Substitutions in a Minibinder Against Dephospho-CoA Kinase

The target was dephospho-CoA kinase from Gammaproteobacteria, the enzyme that completes the synthesis of coenzyme A. The site lay mostly toward its C-terminal end, where a helix, a short loop, a strand and a further helix presented both nonpolar and charged side chains.

Target sequence: MLIIGLTGGIGCGKTTVSQLFENANVPVIDADEISRAIVKTGQPALSLLTSAFGGEILSPDGSLNKSYLRELVFNHPNNKEKLENILHPIIYQKMYQQLAKHKSPYGILSIPLLFETNHRKKVDRVLVVDCSEETQRNRVKARDEFDDSMIDSIIKAQCTRPFRLLHADDILNNDNSLDNLEKDVSRLHNTYLKMSADQVQTRQGDKE

Starting design, a helical minibinder of 73 residues: SLEEFRELLRNNPAMRARIKRILYEGKGDPQWRALYERVSGLIDRGEYDKITDEEVERVVELRLKNLEDRLRQ

Here is the predicted structure of the unmutated complex.
């Protein structure tokens, strides 16, 4: 299966693009949903976190205390790195397992911080949902009611638009109408189907 | 920012190669040939500080054009 990493800046429309691919019967696995699922009570990842950080990360009912964990890693790069080194391998293993349940020629992993976490090697191709900074700001203001200062902070915390474009394998621009986006998704879907067919032919020749 | 672009070039051989491939894709187009010749030359000589803000914006523009062209072929 050809694996596509879907990313993009805040407000660029990753959710809209994901839905359009799902409408074409392409499996889309959301890394944020996986992250939330693997730390639920009774999951192995919660036990690993408890062993690494101590029982203080648990609420009285045995569930993860997300506020405490957030404070534990806030401004503590070593704790953040330790947390990520435990969780990221489990998240990716789970995402690959979810993709493997599908008989699709290709699948999508939706990974909002793909570049920031340096996980390019986890996917075969990177698809960037792109829009201008003006579009980002307008959409975030309308959706989240953040002021300009908060929006600036969020955009500054992400990798830059030039960085995303220079590292992307493919792009979908979402500055324009939904109709234009749908046409571009359809074209890209056909491209990925062809790439997946070519990949299978090459791997059959290699007997891997 | 522009300085982040230059810093990526200074510290990352893979990024230098990627930028040169992006520029090379524009080699045959008269709109982009001068950018290819000048900026690739500057990268080859390690003269990253001589790459102008306008040239950085044009590299990004060329990248966007090439990505869009591939989408629509």
């Amino acid at each position: 299966m050809l694996i596509i990493g879907l990313t993009g800046g805040i407000g660029c429309g990753k959710t809209t693009v994901s839905q359009l691919f799902e409408n074409a019967n392409v499996p889309v696995i959301d890394a944020d949903e996986i992250s939330r699922a693997i730390v639920k009570t009774g999951q192995p990842a919660l036990s690993l976190l408890t062993s690494a950080f101590g029982g203080e990360i648990l609420s009285p009912d045995g569930s993860l205390n997300k506020s405490y964990l957030r404070e534990l890693v806030f401004n503590h790069p070593n704790n953040k790195e330790k947390l990520e080194n435990i969780l990221h391998p489990i998240i990716y293993q789970k995402m690959y397992q979810q993709l493997a349940k599908h008989k699709s020629p290709y699948g999508i992993l939706s990974i909002p911080l793909l570049f920031e976490t340096n996980h390019r090697k986890k996917v075969d191709r990177v698809l960037v949902v792109d829009c201008s900074e003006e579009t980002q700001r307008n959409r975030v203001k309308a959706r989240d009611e953040f002021d300009d200062s908060m929006i600036d902070s969020i955009i500054k915390a992400q990798c830059t638009r030039p960085f995303r474009l220079l590292h992307a394998d493919d792009i979908l621009n979402n500055d324009n109408s939904l109709d234009n986006l749908e046409k571009d998704v359809s074209r890209l879907h056909n491209t990925y189907l062809k790439m997946s067919a070519d990949q299978v032919q090459t791997r059959q020749g290699d007997k891997e | 920012s522009l300085e982040e672009f230059r810093e990526l070039l200074r510290n990352n051989p893979a990024m230098r190669a990627r930028i040169k491939r992006i520029l090379y894709e524009g080699k045959g187009d008269p709109q982009w040939r001068a950018l290819y010749e000048r900026v690739s030359g500057l990268i080859d000589r390690g003269e990253y500080d001589k790459i102008t803000d306008e040239e950085v914006e044009r590299v990004v523009e060329l990248r966007l054009k090439n990505l869009e062209d591939r989408l629509r072929q």

All structures and binding effects described here were predicted by computation, and none was measured. Each step was made from, and compared with, the working design, meaning the best variant up to that point.

The first step made the substitution E68A in the binder's fourth helix, where the glutamate had grazed target I171 and N173. The change was predicted to make a looser binder, and the starting design was kept. The variant could not be placed reliably on the target, so no new contacts were available to explain the loss.

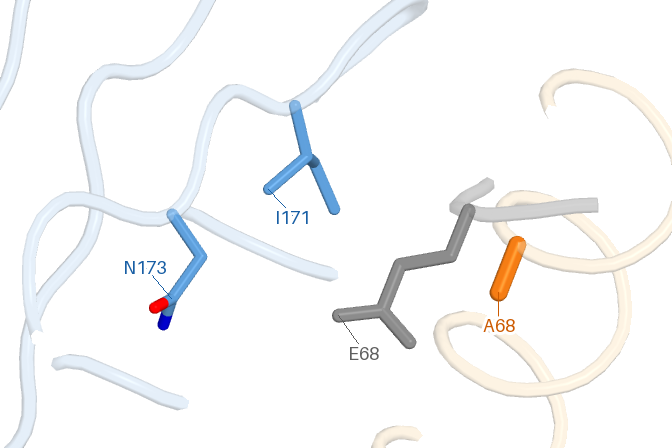
E68A beside target I171 and N173, with the old side chain gray, the new one orange and the target's residues blue. In every panel, a dashed line is a polar contact in that particular model; a bond that most other predictions lack is treated as absent in the text.

The second step, R18W, replaced an arginine in the binder's second helix that lay lightly against target L166 and H167. Our model suggested that it greatly hindered recognition of the target, and it was dropped. No dependable bound structure emerged. The rigid, bulky indole may have fitted poorly where a flexible cation had been.

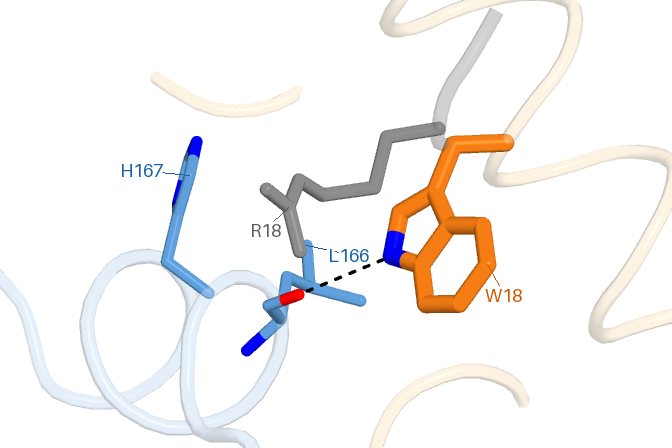
R18W beside target L166 and H167.

The third step was V56Y, at a fourth-helix valine with no lasting target contact. It was predicted to improve binding and entered the working design. The tyrosine just reached target P162 and L166, while binder V60 gained packing against target L166 and binder L64 against target L165. The larger side chain probably helped the helix cover this nonpolar patch.

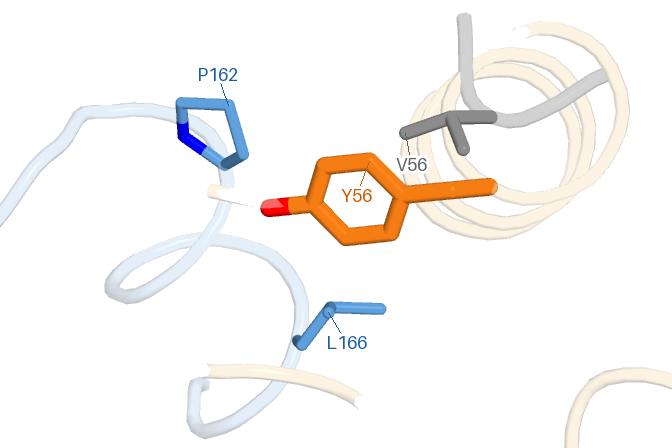
V56Y with target P162 and L166.

The fourth step combined I19V and R63M. Binder I19 had rested on target L166, while R63 lay across target L165 and L166 and hydrogen-bonded to the backbone of L165 and A168. The prediction was a far worse binder, which was discarded. Its placement was uncertain. Methionine cannot donate arginine's hydrogen bonds and valine has less reach than isoleucine, so either change could have contributed.

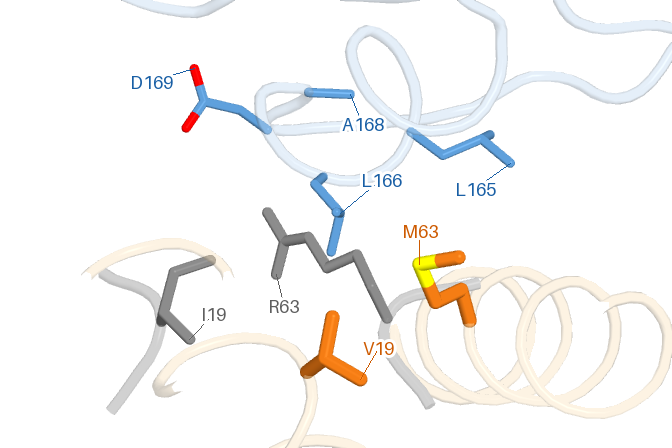
R63M and I19V with target L165, L166, A168 and D169.

The fifth step paired M15Q with L67A. The methionine had touched target H167, and the leucine target D170 and I171. Predicted binding went down, and neither substitution was kept. Binder Q15 added a hydrogen bond to target H167, and binder R63 gained contacts with target D169 and I171, but the alanine retained only I171. Lost nonpolar surface may have outweighed these gains.

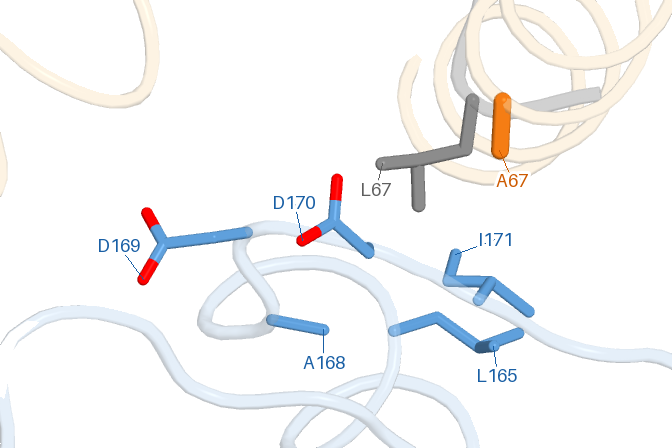
L67A with target L165, A168, D169, D170 and I171.

The sixth step introduced L8E and M15F. Binder L8, in the first helix, had leaned on target F163, and M15 on target H167. The pair was predicted to make a tighter binder and was carried forward. The glutamate only brushed target H167, whereas the phenylalanine covered both L166 and H167. The broader ring offered a plausible explanation, though neither substitution was tested alone.

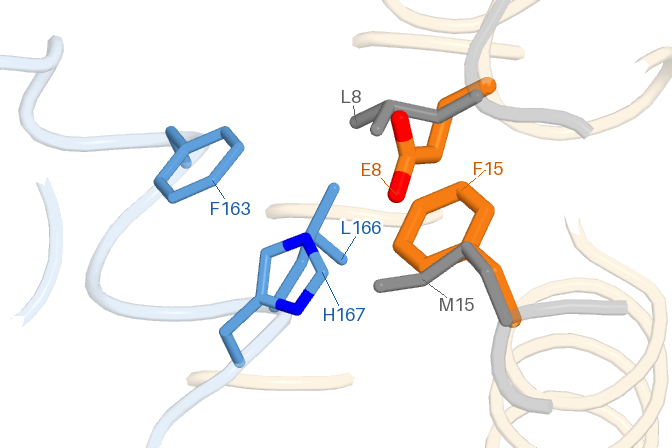
M15F and L8E with target F163, L166 and H167.

The seventh step, E8D, shortened the glutamate that brushed target H167. Our model suggested that recognition was essentially unaffected, so E8 stayed. The aspartate made faint contact with target F163 and H167, implying that the length of this peripheral acid mattered little.

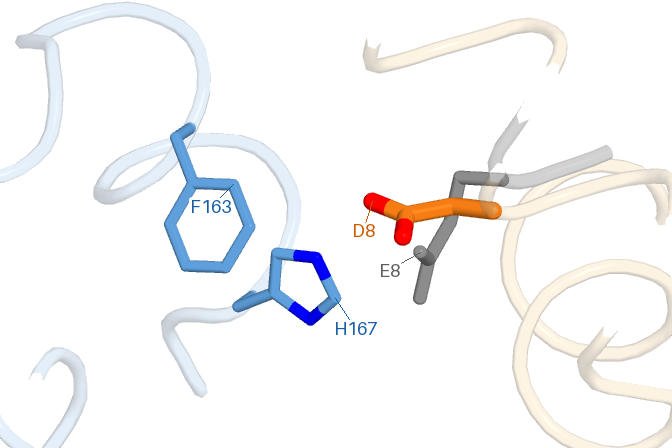
E8D beside target F163 and H167.

The eighth step, Y56E, replaced the tyrosine at the edge of target P162 and L166. It was predicted to weaken binding sharply, and tyrosine was retained. The glutamate found no lasting partner, probably because a carboxylate offers little to a nonpolar patch.

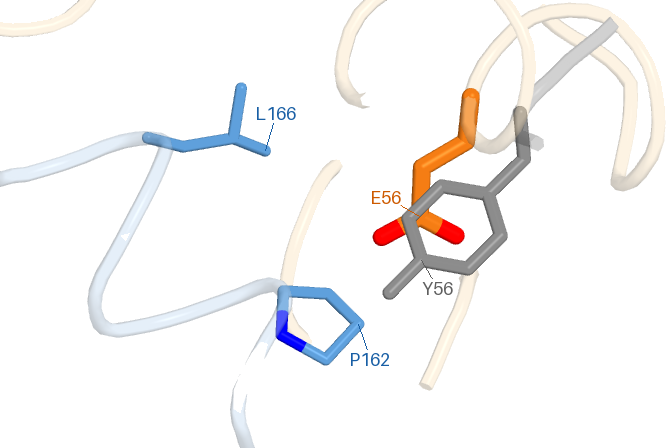
Y56E with target P162 and L166.

The ninth step joined R18A with L71E. Binder R18, though near the positive target R120, now formed a salt bridge with target D169, lay against H167 and hydrogen-bonded to the backbone of L166 and A168. Binder L71, in the fourth helix, rested on target D184 and L188. The computed result was a much worse binder, which was set aside. No reliable complex was obtained. Removing the arginine's bonds and placing an acid near target D184 were both possible causes.

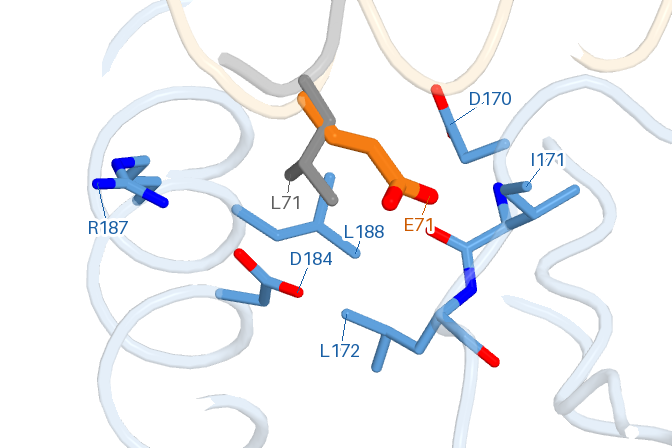
L71E laid onto the earlier design's pose, with target residues including D184, R187 and L188.

The tenth step, L71R, changed only the leucine that met target D184 and L188. Predicted binding fell steeply, and leucine stayed. The arginine formed a salt bridge with target D184 but gave up L188. Elsewhere, binder L67 lost target D170, and binder E8 gained target R120 and H167. The binder appeared to have shifted, its new ion pairs failing to compensate for lost packing.

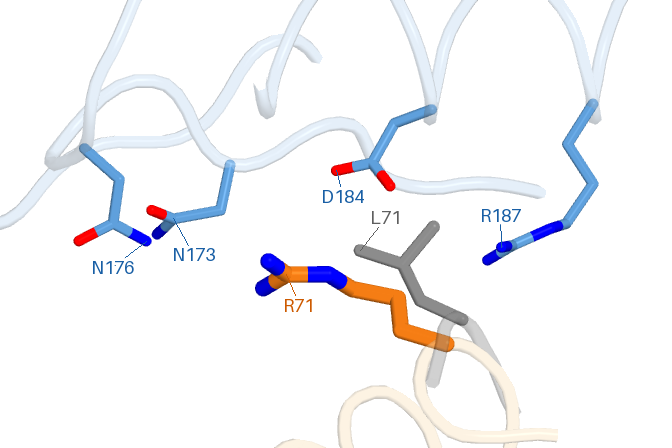
L71R with target N173, N176, D184 and R187, the old binder laid onto the new pose.

The eleventh step combined R18W and I19V. The arginine had engaged target L166 through D169, and the isoleucine had skimmed L166. The pair was predicted to make a far looser binder and was not adopted. Tryptophan kept only a hydrogen bond to the backbone of target L166, while binder V19 and F15 lost touch with that residue. A new hydrogen bond from binder E8 to target H167 apparently could not offset the missing salt bridge and packing.

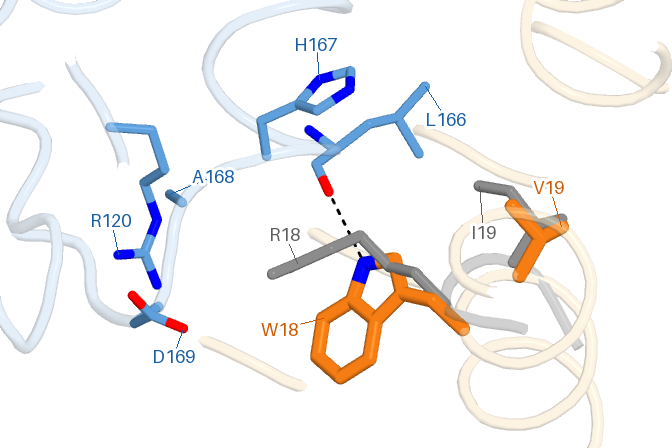
R18W and I19V with target R120, L166, H167, A168 and D169.

The twelfth step, L71F, put a ring in place of the leucine lying on target D184 and L188. Our model suggested that it severely hindered recognition, leaving the working design unchanged. Phenylalanine met target D184 but not L188, and the other contacts shifted as they had with arginine. Nonpolar character alone seemed insufficient without leucine's shape.

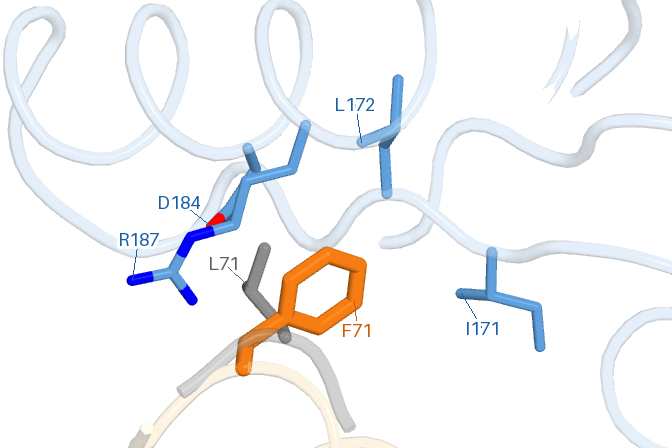
L71F with target I171, L172, D184 and R187, the old binder laid onto the new pose.

The thirteenth step, L64W, enlarged a fourth-helix residue that sat against target L165. It was predicted to weaken binding greatly and was dropped. Tryptophan kept target L165 and added I171, so the contacts did not explain the loss, although crowding was possible.

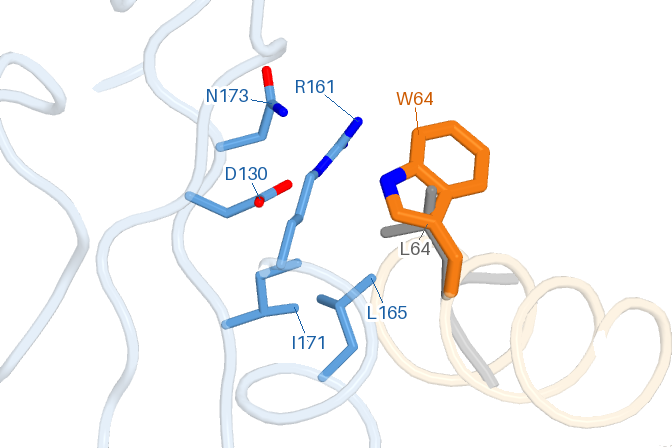
L64W with target D130, R161, L165, I171 and N173.

The fourteenth step, L71H, again replaced the leucine against target D184 and L188. The prediction was a far worse binder, and leucine remained. Histidine only grazed target N173 and D184, with the same shifts elsewhere as for arginine and phenylalanine. All three had lost target L188, which suggested a shared cause.

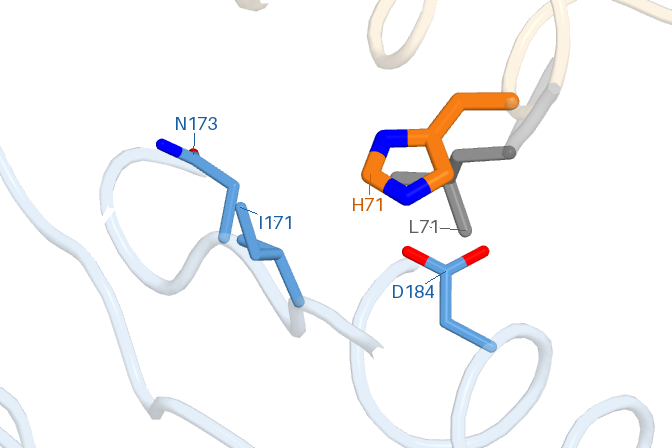
L71H with target I171, N173 and D184, the old binder laid onto the new pose.

The fifteenth step, E68L, replaced the glutamate in light contact with target I171. Predicted binding went up, and the substitution was kept. Leucine only skimmed target I171 and N173, but binder E8 gained a hydrogen bond to target H167, binder R70 bonded to the backbone of target D169, and binder R72 settled against target R187. Since alanine had fared worse here in the starting design, nonpolar bulk probably mattered more than removal of the charge.

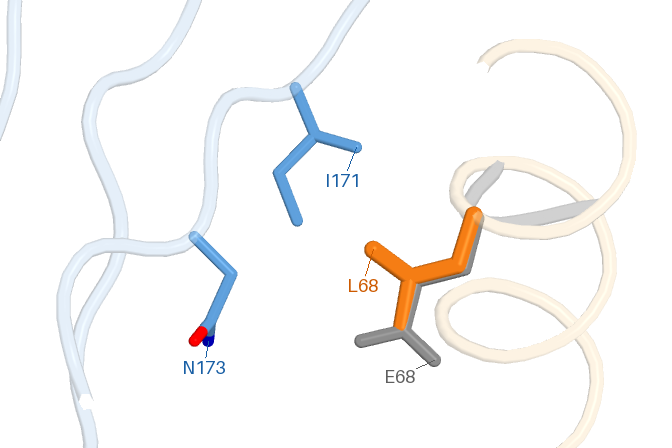
E68L beside target I171 and N173.

The best design overall carried L8E, M15F, V56Y and E68L. It was predicted to bind far better than the starting design, and its interface was modelled with confidence.

Final design: SLEEFREELRNNPAFRARIKRILYEGKGDPQWRALYERVSGLIDRGEYDKITDEEYERVVELRLKNLLDRLRQ

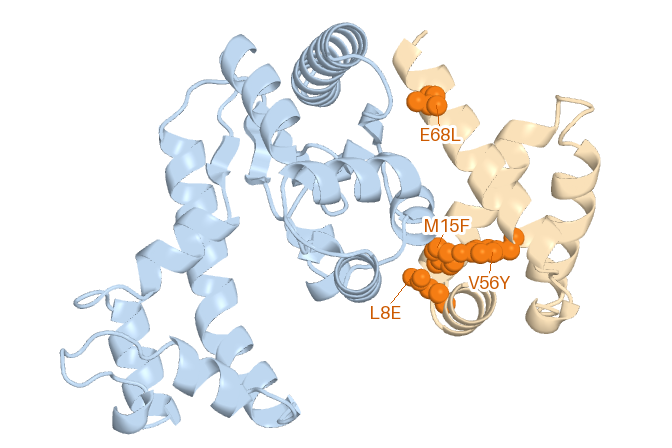
The whole final complex, with the target pale blue, the binder pale orange and the side chains that differ from the start as orange spheres.

The predictions favored a binder that covered target P162, L165, L166 and H167 with nonpolar side chains, supplied by F5, F15, I19, V60 and L64, with Y56 at the rim. They favored arginines at binder positions 18 and 63 to hydrogen-bond to the target backbone around A168, with R18 also pairing with target D169. Farther along, they favored leucines at binder positions 67 and 68 near target I171, and especially at 71 against target L188, flanked by the polar contacts of R70 and R72. Binder position 8 accepted either acid. The changes they argued against were tryptophan at 18 or 64, glutamate at 56, alanine at 68, and charged or aromatic side chains at 71.